# A minibinder on the helix and loops of RutB

The binder covers a patch of RutB, a peroxyureidoacrylate/ureidoacrylate amidohydrolase from Streptomycetaceae, where short helical stretches meet a loop from much later in the chain. Prolines and leucines give this surface its nonpolar parts, with arginines and an aspartate adding charge around them. Every structure and binding effect described here, however believable, is computed rather than measured.

The target sequence: MSPTFHRAALMVIDMQDDMRPLMHRPARTIAVIAELSARARAMDVPVITVRQRGCGDVLPELAPHAGEPVVTKSSADAFLDTDLGSTLTRLAVTELLITGFATENCVETTARRSLSEGYDLTLVSDAHTTSLRPAGSAFAPPDQAIAHHNEIYRHIDFPARSIRVLPAAEVDFGVPSSRGGVRGSLAGGCVG

The starting binder, 63 residues long: MSDYIISEDGRRIKAPPALRRIFQGRIVKDLDVQPDEDEPGYRIVSFRLGSKEVVLNLPADDD

In silico complex, binder last:
Amino acid sequence: MSPTFHRAALMVIDMQDDMRPLMHRPARTIAVIAELSARARAMDVPVITVRQRGCGDVLPELAPHAGEPVVTKSSADAFLDTDLGSTLTRLAVTELLITGFATENCVETTARRSLSEGYDLTLVSDAHTTSLRPAGSAFAPPDQAIAHHNEIYRHIDFPARSIRVLPAAEVDFGVPSSRGGVRGSLAGGCVG
Amino acid sequence: MSDYIISEDGRRIKAPPALRRIFQGRIVKDLDVQPDEDEPGYRIVSFRLGSKEVVLNLPADDD
């Protein structure tokens, strides 16, 4: 018997005008997020727009629809000093699907914080991107950084919540994620 | 004008309004401009500003 309520929300992090010139493959990432957002809306799944304060408007292709929550943050953590936590509670959200910019910064910080707050998590593997790199940068090449972070999330584990990495095409809002799966799945964190 | 990324060799690249404050009165070095193969109408612009190397994805000029 499973009385647990499951409700997903789609998060679109920091897809903003002032950040677009910094992005690796912005057009492809924007198109993937836009298509996923349209599917979420069609299924009455909340779409939550996160904005970094002072970094311009949300990209027109990804503009929030009337009545959708918009969260403005001043750090990499979308929960810190914002109304994101109370918004998710009001919407009865139990799972977050994470998209946006940048893979190893605001996306990573918010994704990791979401797990610590108790949410199930889906990292949408082709719906986040990172910055362009100059020659000799200490940052990994963008596609490698994206793949590396996706791979980290395939291997980490948190007690009593699910973590998935799916491309947008495999996201199905009509089927709630299952919690925990096999009870022995905690051993995955030890394999590393 | 702060509307442009200005190279020390005299070349000028129009910057979007959101980036104009970054270039306020500054001259860049080693300007390179290549079409973005992934996005028609955009270009990958790289340059050195002081000791930092910068790479941006910008709309192409109206030529």
């Amino acid at each position: 018997m499973s009385p647990t309520f499951h409700r997903a929300a789609l998060m679109v992090i920091d897809m903003q005008d002032d950040m677009r010139p910094l992005m690796h493959r912005p057009a492809r990432t924007i198109a993937v997020i836009a298509e996923l957002s349209a599917r979420a809306r069609a299924m009455d799944v909340p779409v939550i727009t996160v904005r970094q304060r002072g970094c311009g408007d949300v990209l027109p292709e990804l503009a929030p629809h009337a009545g959708e929550p918009v969260v403005t943050k001043s750090s990499a953590d979308a929960f810190l000093d914002t109304d994101l936590g109370s918004t998710l509670t009001r919407l009865a959200v139990t799972e977050l699907l994470i998209t946006g910019f940048a893979t190893e910064n605001c996306v990573e910080t918010t994704a990791r914080r979401s797990l610590s707050e108790g949410y199930d998590l889906t990292l949408v593997s082709d719906a986040h991107t990172t910055s362009l790199r100059p020659a000799g940068s200490a940052f990994a090449p963008p596609d490698q950084a994206i793949a590396h972070h996706n791979e980290i999330y395939r291997h980490i584990d948190f007690p009593a919540r699910s973590i998935r990495v799916l491309p947008a095409a495999e996201v199905d809002f009509g089927v709630p994620s299952s919690r925990g799966g096999v009870r022995g799945s905690l051993a995955g964190g030890c394999v590393g | 004008m702060s509307d442009y990324i200005i190279s020390e060799d005299g070349r000028r690249i129009k910057a979007p309004p959101a980036l104009r404050r970054i270039f306020q009165g500054r001259i860049v070095k080693d300007l390179d401009v290549q079409p973005d193969e992934d996005e028609p109408g955009y270009r990958i612009v790289s340059f050195r500003l002081g000791s930092k190397e910068v790479v941006l994805n910008l709309p192409a000029d109206d030529d």

At the outset, the binder's fifth strand runs from the target's Pro134 and Leu132 to Pro21, where the binder's Asn57 makes a backbone hydrogen bond. The binder's first helix meets the target's Asp18 and Pro21, while an acidic binder loop pairs with Arg20 and Arg25. Each design is made from the running best and compared with it.

## The fifth strand and its flanks

The first design puts glutamine in place of Asp38, arginine in place of Glu53 and alanine in place of Asn57, and it scores below the starting binder. In the loop, Gln38 still touches the target's Arg25 but has no charge for a salt bridge. On the strand, Arg53 rests on the target's Pro134 as glutamate did, while Ala57 keeps the backbone bond to Pro21 without packing against it. Either loss could matter.

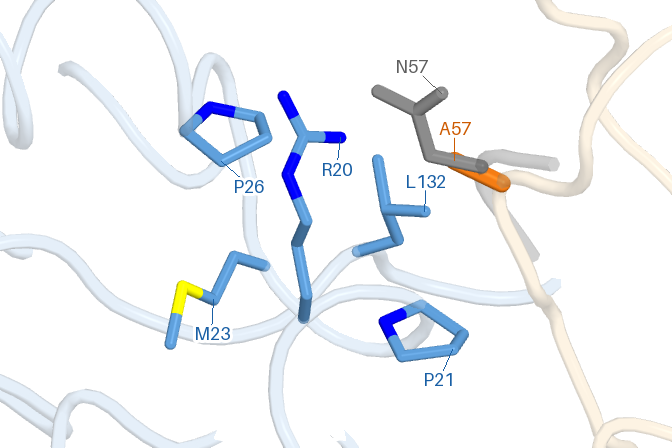
Alanine in place of Asn57 near the target's Pro21, Met23 and Pro26, with the old side chain gray, the new one orange and target residues blue. Here and below, any dashes link polar atoms that lie close in one sampled model; the description keeps to bonds found in a majority of the models.

With tyrosine in place of Ala18, aspartate in place of Glu53 and glutamate in place of Leu56, the predicted effect is strongly negative. No reliable pose emerges, so the new contacts are unknown. Ala18, in the first helix, lay against the target's Asp18, where a ring may not fit. Leu56, on the strand, grazed the target's Pro21, Leu22 and Leu132, poor company for a charge.

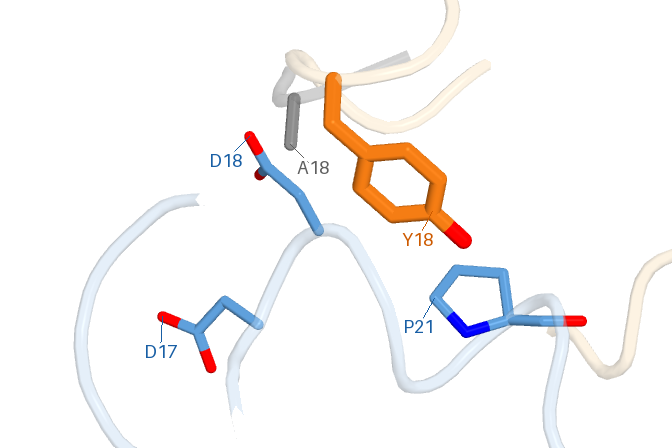
Tyrosine in place of Ala18, laid onto the earlier pose beside the target's Asp17, Asp18 and Pro21.

Next come aspartate in place of Leu19, tryptophan in place of Leu56 and methionine in place of Asn57. This design scores far below the running best, and its placement is uncertain. Leu19 in the helix and Asn57 on the strand both leaned on the target's Pro21, so added charge and bulk around that ring are plausible culprits.

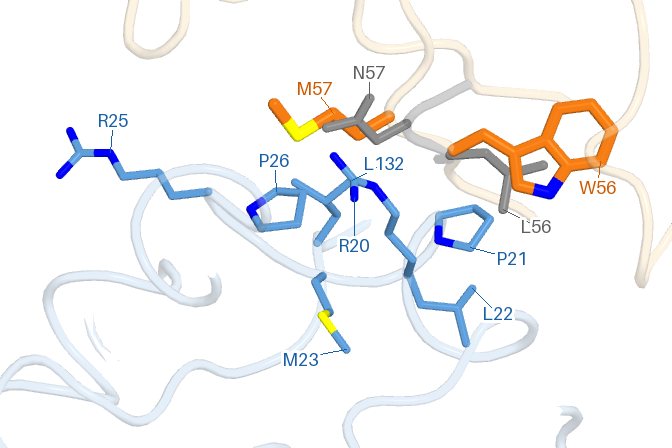
Methionine in place of Asn57 and tryptophan in place of Leu56, near the target's Pro21, Leu22 and Leu132.

Leucine in place of Glu39, together with glutamine in place of Glu53, also has a large negative predicted effect. The binder finds no convincing position. Its loop residue Glu39 had touched the target's Ala27 and formed a salt bridge with Arg20, which leucine cannot do. Both edits remove negative charge, perhaps unhelpful on an arginine-rich patch.

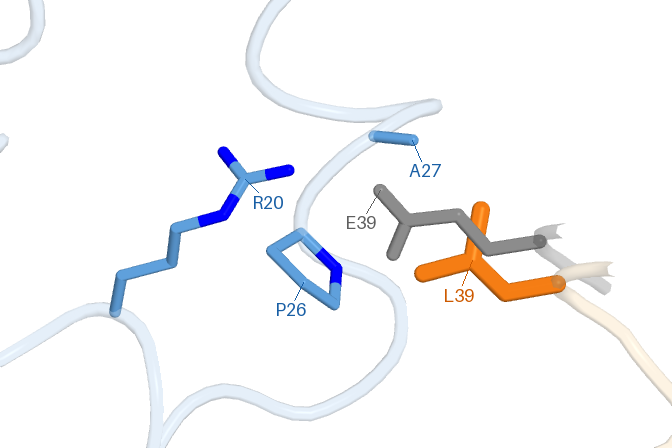
Leucine in place of Glu39, with the target's Arg20, Pro26 and Ala27.

A design with valine in place of Glu53 and tryptophan in place of Val55 falls far below the running best. Both strand positions had packed against the target's Pro134, and Val55 against Leu132 too. An indole may be too large here, though there is no trustworthy pose to check.

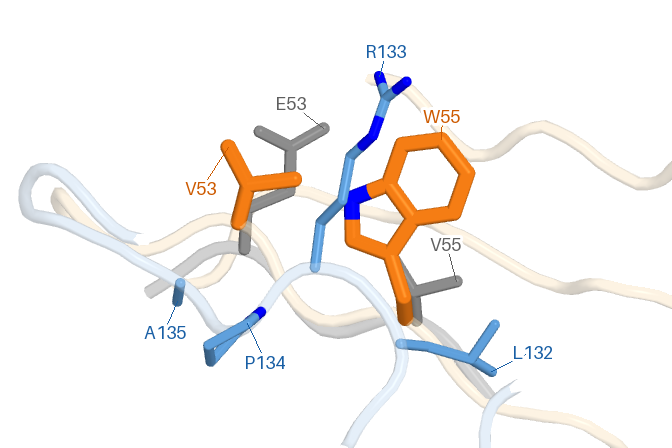
Tryptophan in place of Val55 and valine in place of Glu53, beside the target's loop from Leu132 to Ala135.

The predicted effect is again sharply negative for aspartate in place of Ala18, aspartate in place of Tyr42 and phenylalanine in place of Val55. The pose is unresolved, leaving several suspects. A carboxylate would face the target's own Asp18, the fourth strand loses the ring that lay against the target's Arg20, and position 55 again grows bulky.

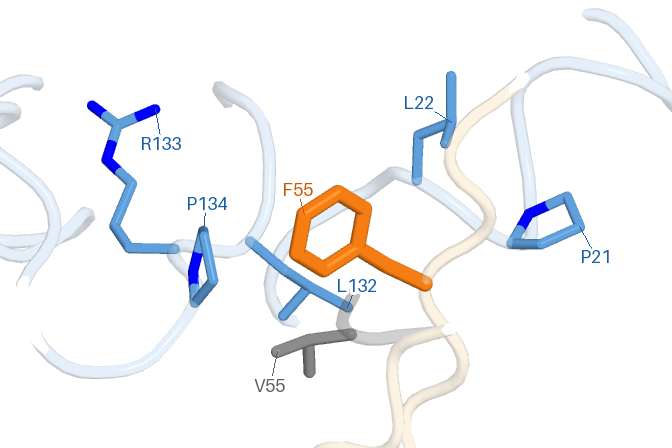
Phenylalanine in place of Val55, near the target's Leu132, Arg133 and Pro134.

Serine in place of Asp38 and phenylalanine in place of Leu56 score below the running best. Phe56 reaches the target's Pro21 and Leu22 more fully than leucine did, but the binder's Asn57 and Leu58 stop packing on Pro21, with Asn57 now meeting Pro26. The ring seems to trade contacts with its neighbors. Meanwhile, Ser38 touches the target's Arg25 without the salt bridge.

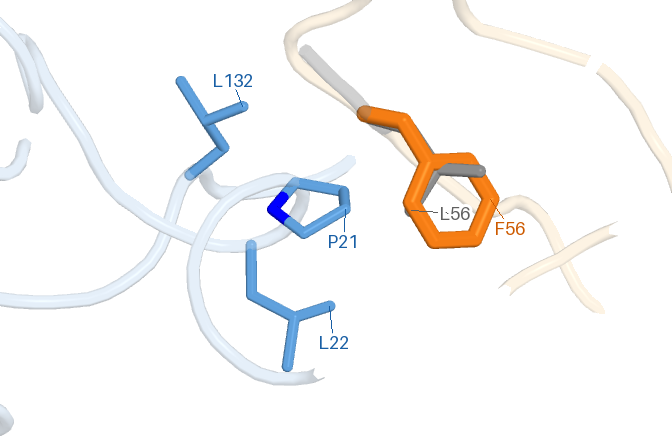
Phenylalanine in place of Leu56, with the target's Pro21, Leu22 and Leu132.

## The first helix and the ends of the strand

With methionine in place of Ile22 and asparagine in place of Glu53, the predicted effect is positive, and both edits enter the running best. Position 22, in the helix, has no lasting target contact either way. Where Glu53 packed on the target's Pro134, Asn53 packs on Ala135 and hydrogen-bonds to its backbone. A short amide suits an exposed backbone, making this the likelier contributor, although the edits are not separated.

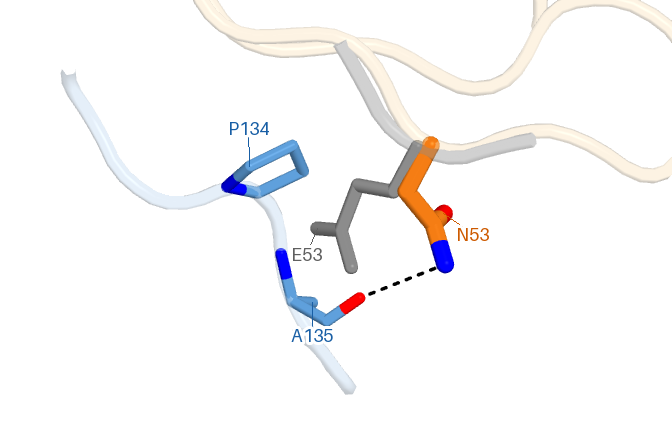
Asparagine in place of Glu53, beside the target's Pro134 and Ala135.

Phenylalanine in place of Leu19, paired with alanine in place of Val28, scores above the running best, and both are carried forward. By this stage Leu19 no longer holds a steady contact, whereas Phe19 lies against the target's Pro21 and Leu22. The larger ring probably bridges a gap to this nonpolar surface. Position 28, in a loop, stays clear of the target, so any contribution from it is unexplained.

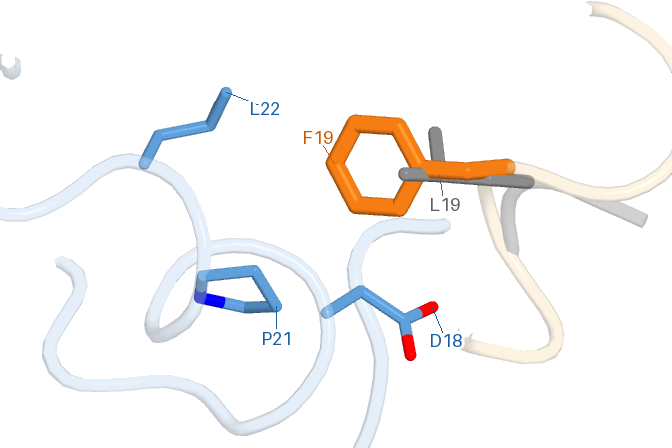
Phenylalanine in place of Leu19, near the target's Asp18, Pro21 and Leu22.

Valine in place of Pro16 and serine in place of Val55 have a negative predicted effect. Val16, in the loop before the helix, touches the target's Pro21 just as proline did. Val55 had spanned the target's Leu132, Arg133 and Pro134, and Ser55 misses Arg133. A small polar side chain likely covers this loop less well.

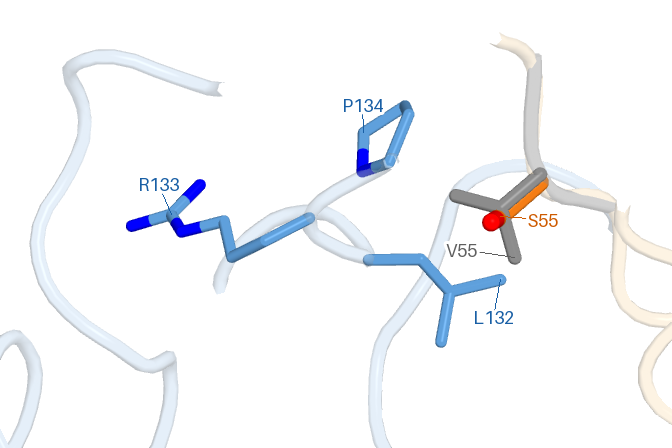
Serine in place of Val55, against the target's Leu132, Arg133 and Pro134.

The next design takes arginine in place of Ala18, tyrosine in place of Asn57 and tryptophan in place of Leu58. It scores far below the running best. Arg18 gains a salt bridge with the target's Asp18, and Tyr57 keeps its hold on Pro21 while reaching Pro26. Trp58 loses leucine's faint touch on Pro21, and the binder's Asp38 stops packing on Arg25. These modest losses do not explain so large a drop.

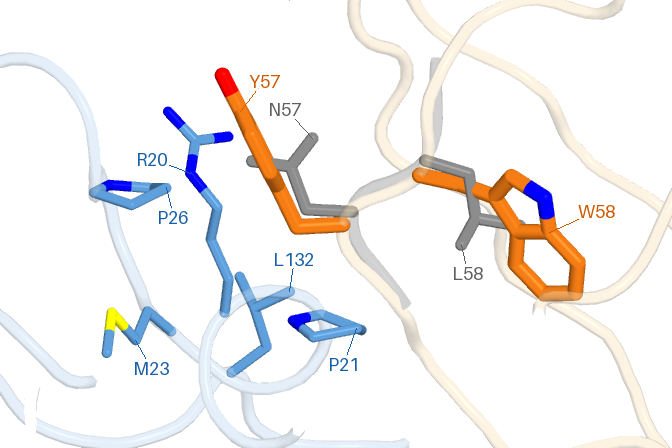
Tyrosine in place of Asn57 and tryptophan in place of Leu58, near the target's Arg20, Pro21 and Pro26.

For lysine in place of Pro16 and isoleucine in place of Asn57, the predicted effect is heavily negative. Both original residues touched the target's Pro21, and now the complex has no dependable pose. Losing proline may loosen the approach to the helix, or isoleucine may sit awkwardly beside the backbone bond.

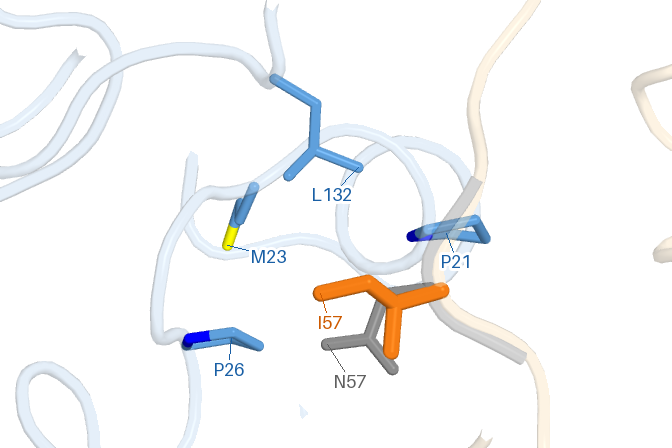
Isoleucine in place of Asn57, with the target's Pro21, Met23, Pro26 and Leu132.

## The acidic loop and neighboring strands

Lysine in place of Arg26, aspartate in place of Glu39 and tyrosine in place of Val54 together score above the running best, and all are kept. The contacts offer no clear reason. The shorter Asp39 still touches the target's Ala27 but gives up the salt bridge to Arg20. Lys26, in a loop, stays off the target, and Tyr54, on the strand, only brushes Pro134, as valine did. The binder's Pro16 and Asp38 also stop packing on Pro21 and Arg25, respectively.

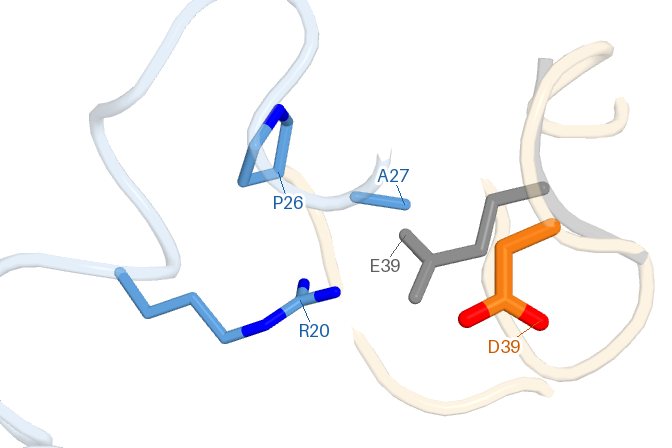
Aspartate in place of Glu39, near the target's Arg20, Pro26 and Ala27.

A large negative predicted effect follows from histidine in place of Phe19, glycine in place of Asp36 and leucine in place of Tyr42. His19 keeps the target's Pro21 but loses Leu22, Leu42 leaves Arg20 for Pro26, and Gly36, in the loop, loses a glancing touch on Pro26. The binder's Pro16 regains Pro21, and Asn57 adds a hydrogen bond to the Met23 backbone and contact with Leu132. These gains apparently cannot offset the loss of the original rings.

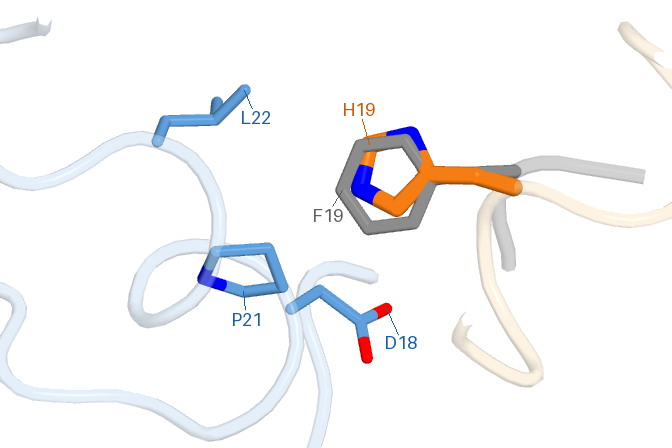
Histidine in place of Phe19, beside the target's Asp18, Pro21 and Leu22.

With glutamate in place of Asp39 and glutamine in place of Asn53, the design scores below the running best. Glu39 restores the salt bridge to the target's Arg20, and the binder's Pro16 and Asp38 recover their packing. Gln53 still touches the target's Ala135 but loses the hydrogen bond, perhaps because it is one carbon too long. This suggests the bond matters more than the bridge, though neither edit is tested alone.

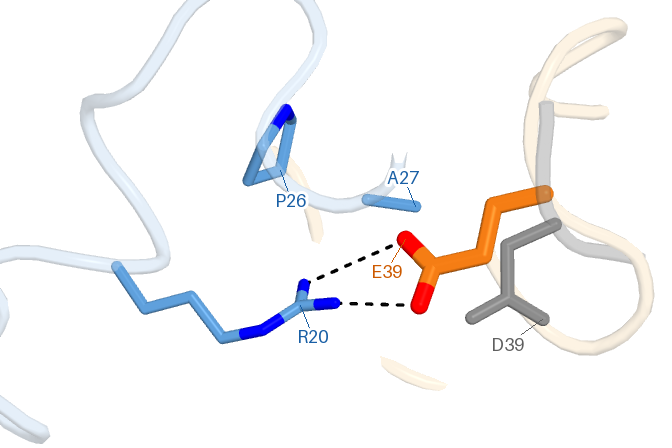
Glutamate in place of Asp39, with the target's Arg20, Pro26 and Ala27.

Asparagine in place of Asp38 and aspartate in place of Leu56 land far below the running best. No clear binding position survives. Asparagine lacks the charge that paired with the target's Arg25, and aspartate would bring a carboxylate to where Leu56 now packs on Pro21, probably at the cost of shedding water.

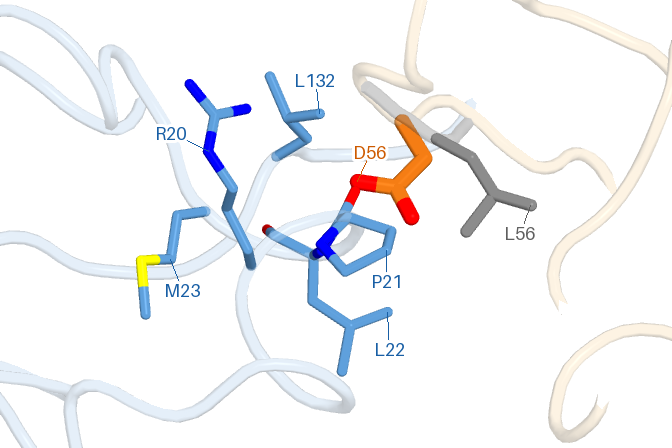
Aspartate in place of Leu56, overlaid on the earlier pose near the target's Pro21, Leu22 and Leu132.

The predicted effect of asparagine in place of Tyr42 and aspartate in place of Val55 is strongly negative. Asn42 scarcely reaches the target's Arg20, and Asp55 keeps Leu132 and Pro134 but loses Arg133, despite their opposite charges. New packing by the binder's Pro16 on Pro21, Asp38 on Arg25 and Ile44 on Leu132 does not compensate. Both edited positions seem to need nonpolar surface.

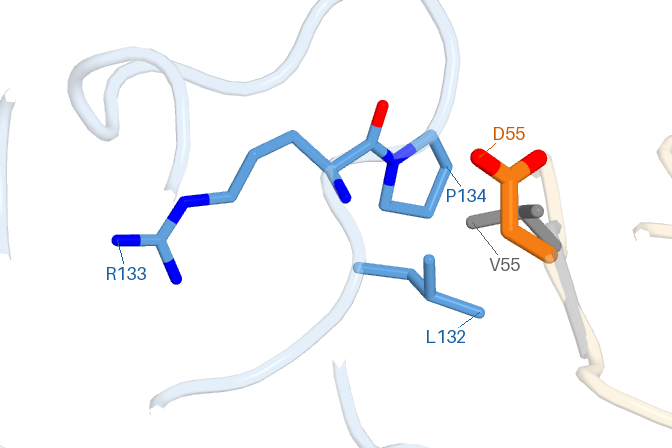
Aspartate in place of Val55, beside the target's Leu132, Arg133 and Pro134.

Serine in place of Asp38 with proline in place of Leu56 scores far below the running best, leaving the pose in doubt. Serine cannot form the salt bridge with the target's Arg25. Proline replaces a leucine that rested on Pro21 and, lacking a backbone NH, may distort the strand right beside Asn57.

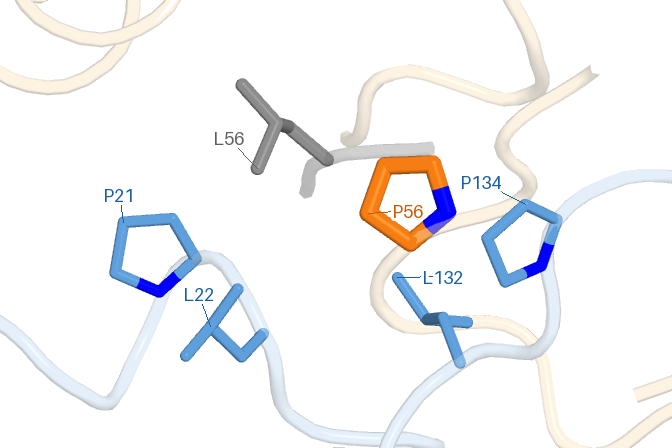
Proline in place of Leu56, laid onto the earlier pose near the target's Pro21, Leu22 and Leu132.

## The whole interface

The best design overall carries Phe19, Met22, Lys26, Ala28, Asp39, Asn53 and Tyr54. It scores far above the starting binder, and its interface is predicted with confidence.

The final sequence: MSDYIISEDGRRIKAPPAFRRMFQGKIAKDLDVQPDEDDPGYRIVSFRLGSKNYVLNLPADDD

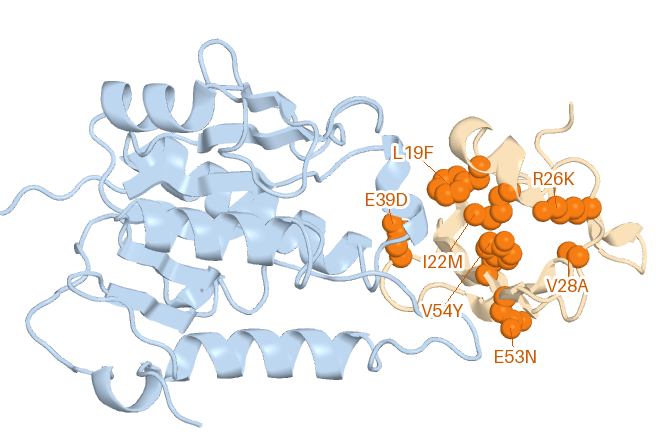
The final complex, with the target pale blue, the binder pale orange and side chains that differ from the start shown as orange spheres.

Because edits always come in groups, single-position preferences remain inferences. Around the target's Pro21, the predictions favor a nonpolar cluster of the binder's Phe19, Leu56 and Leu58, with Asn57 supplying a backbone hydrogen bond. Along the target's Leu132 to Ala135 loop, they favor a compact, nonpolar Val55 and a short amide at 53 that can bond to the backbone.

At the edges, they favor a small Ala18 against the target's Asp18, an aromatic Tyr42 against Arg20 and an acidic Asp38 opposite Arg25. Aspartate serves at 39 even without a salt bridge to Arg20. The things to avoid are acidic residues at 19, 55 or 56, large rings at 18, 55 or 56, proline at 56, and losing the ring at 42 or the charge at 38.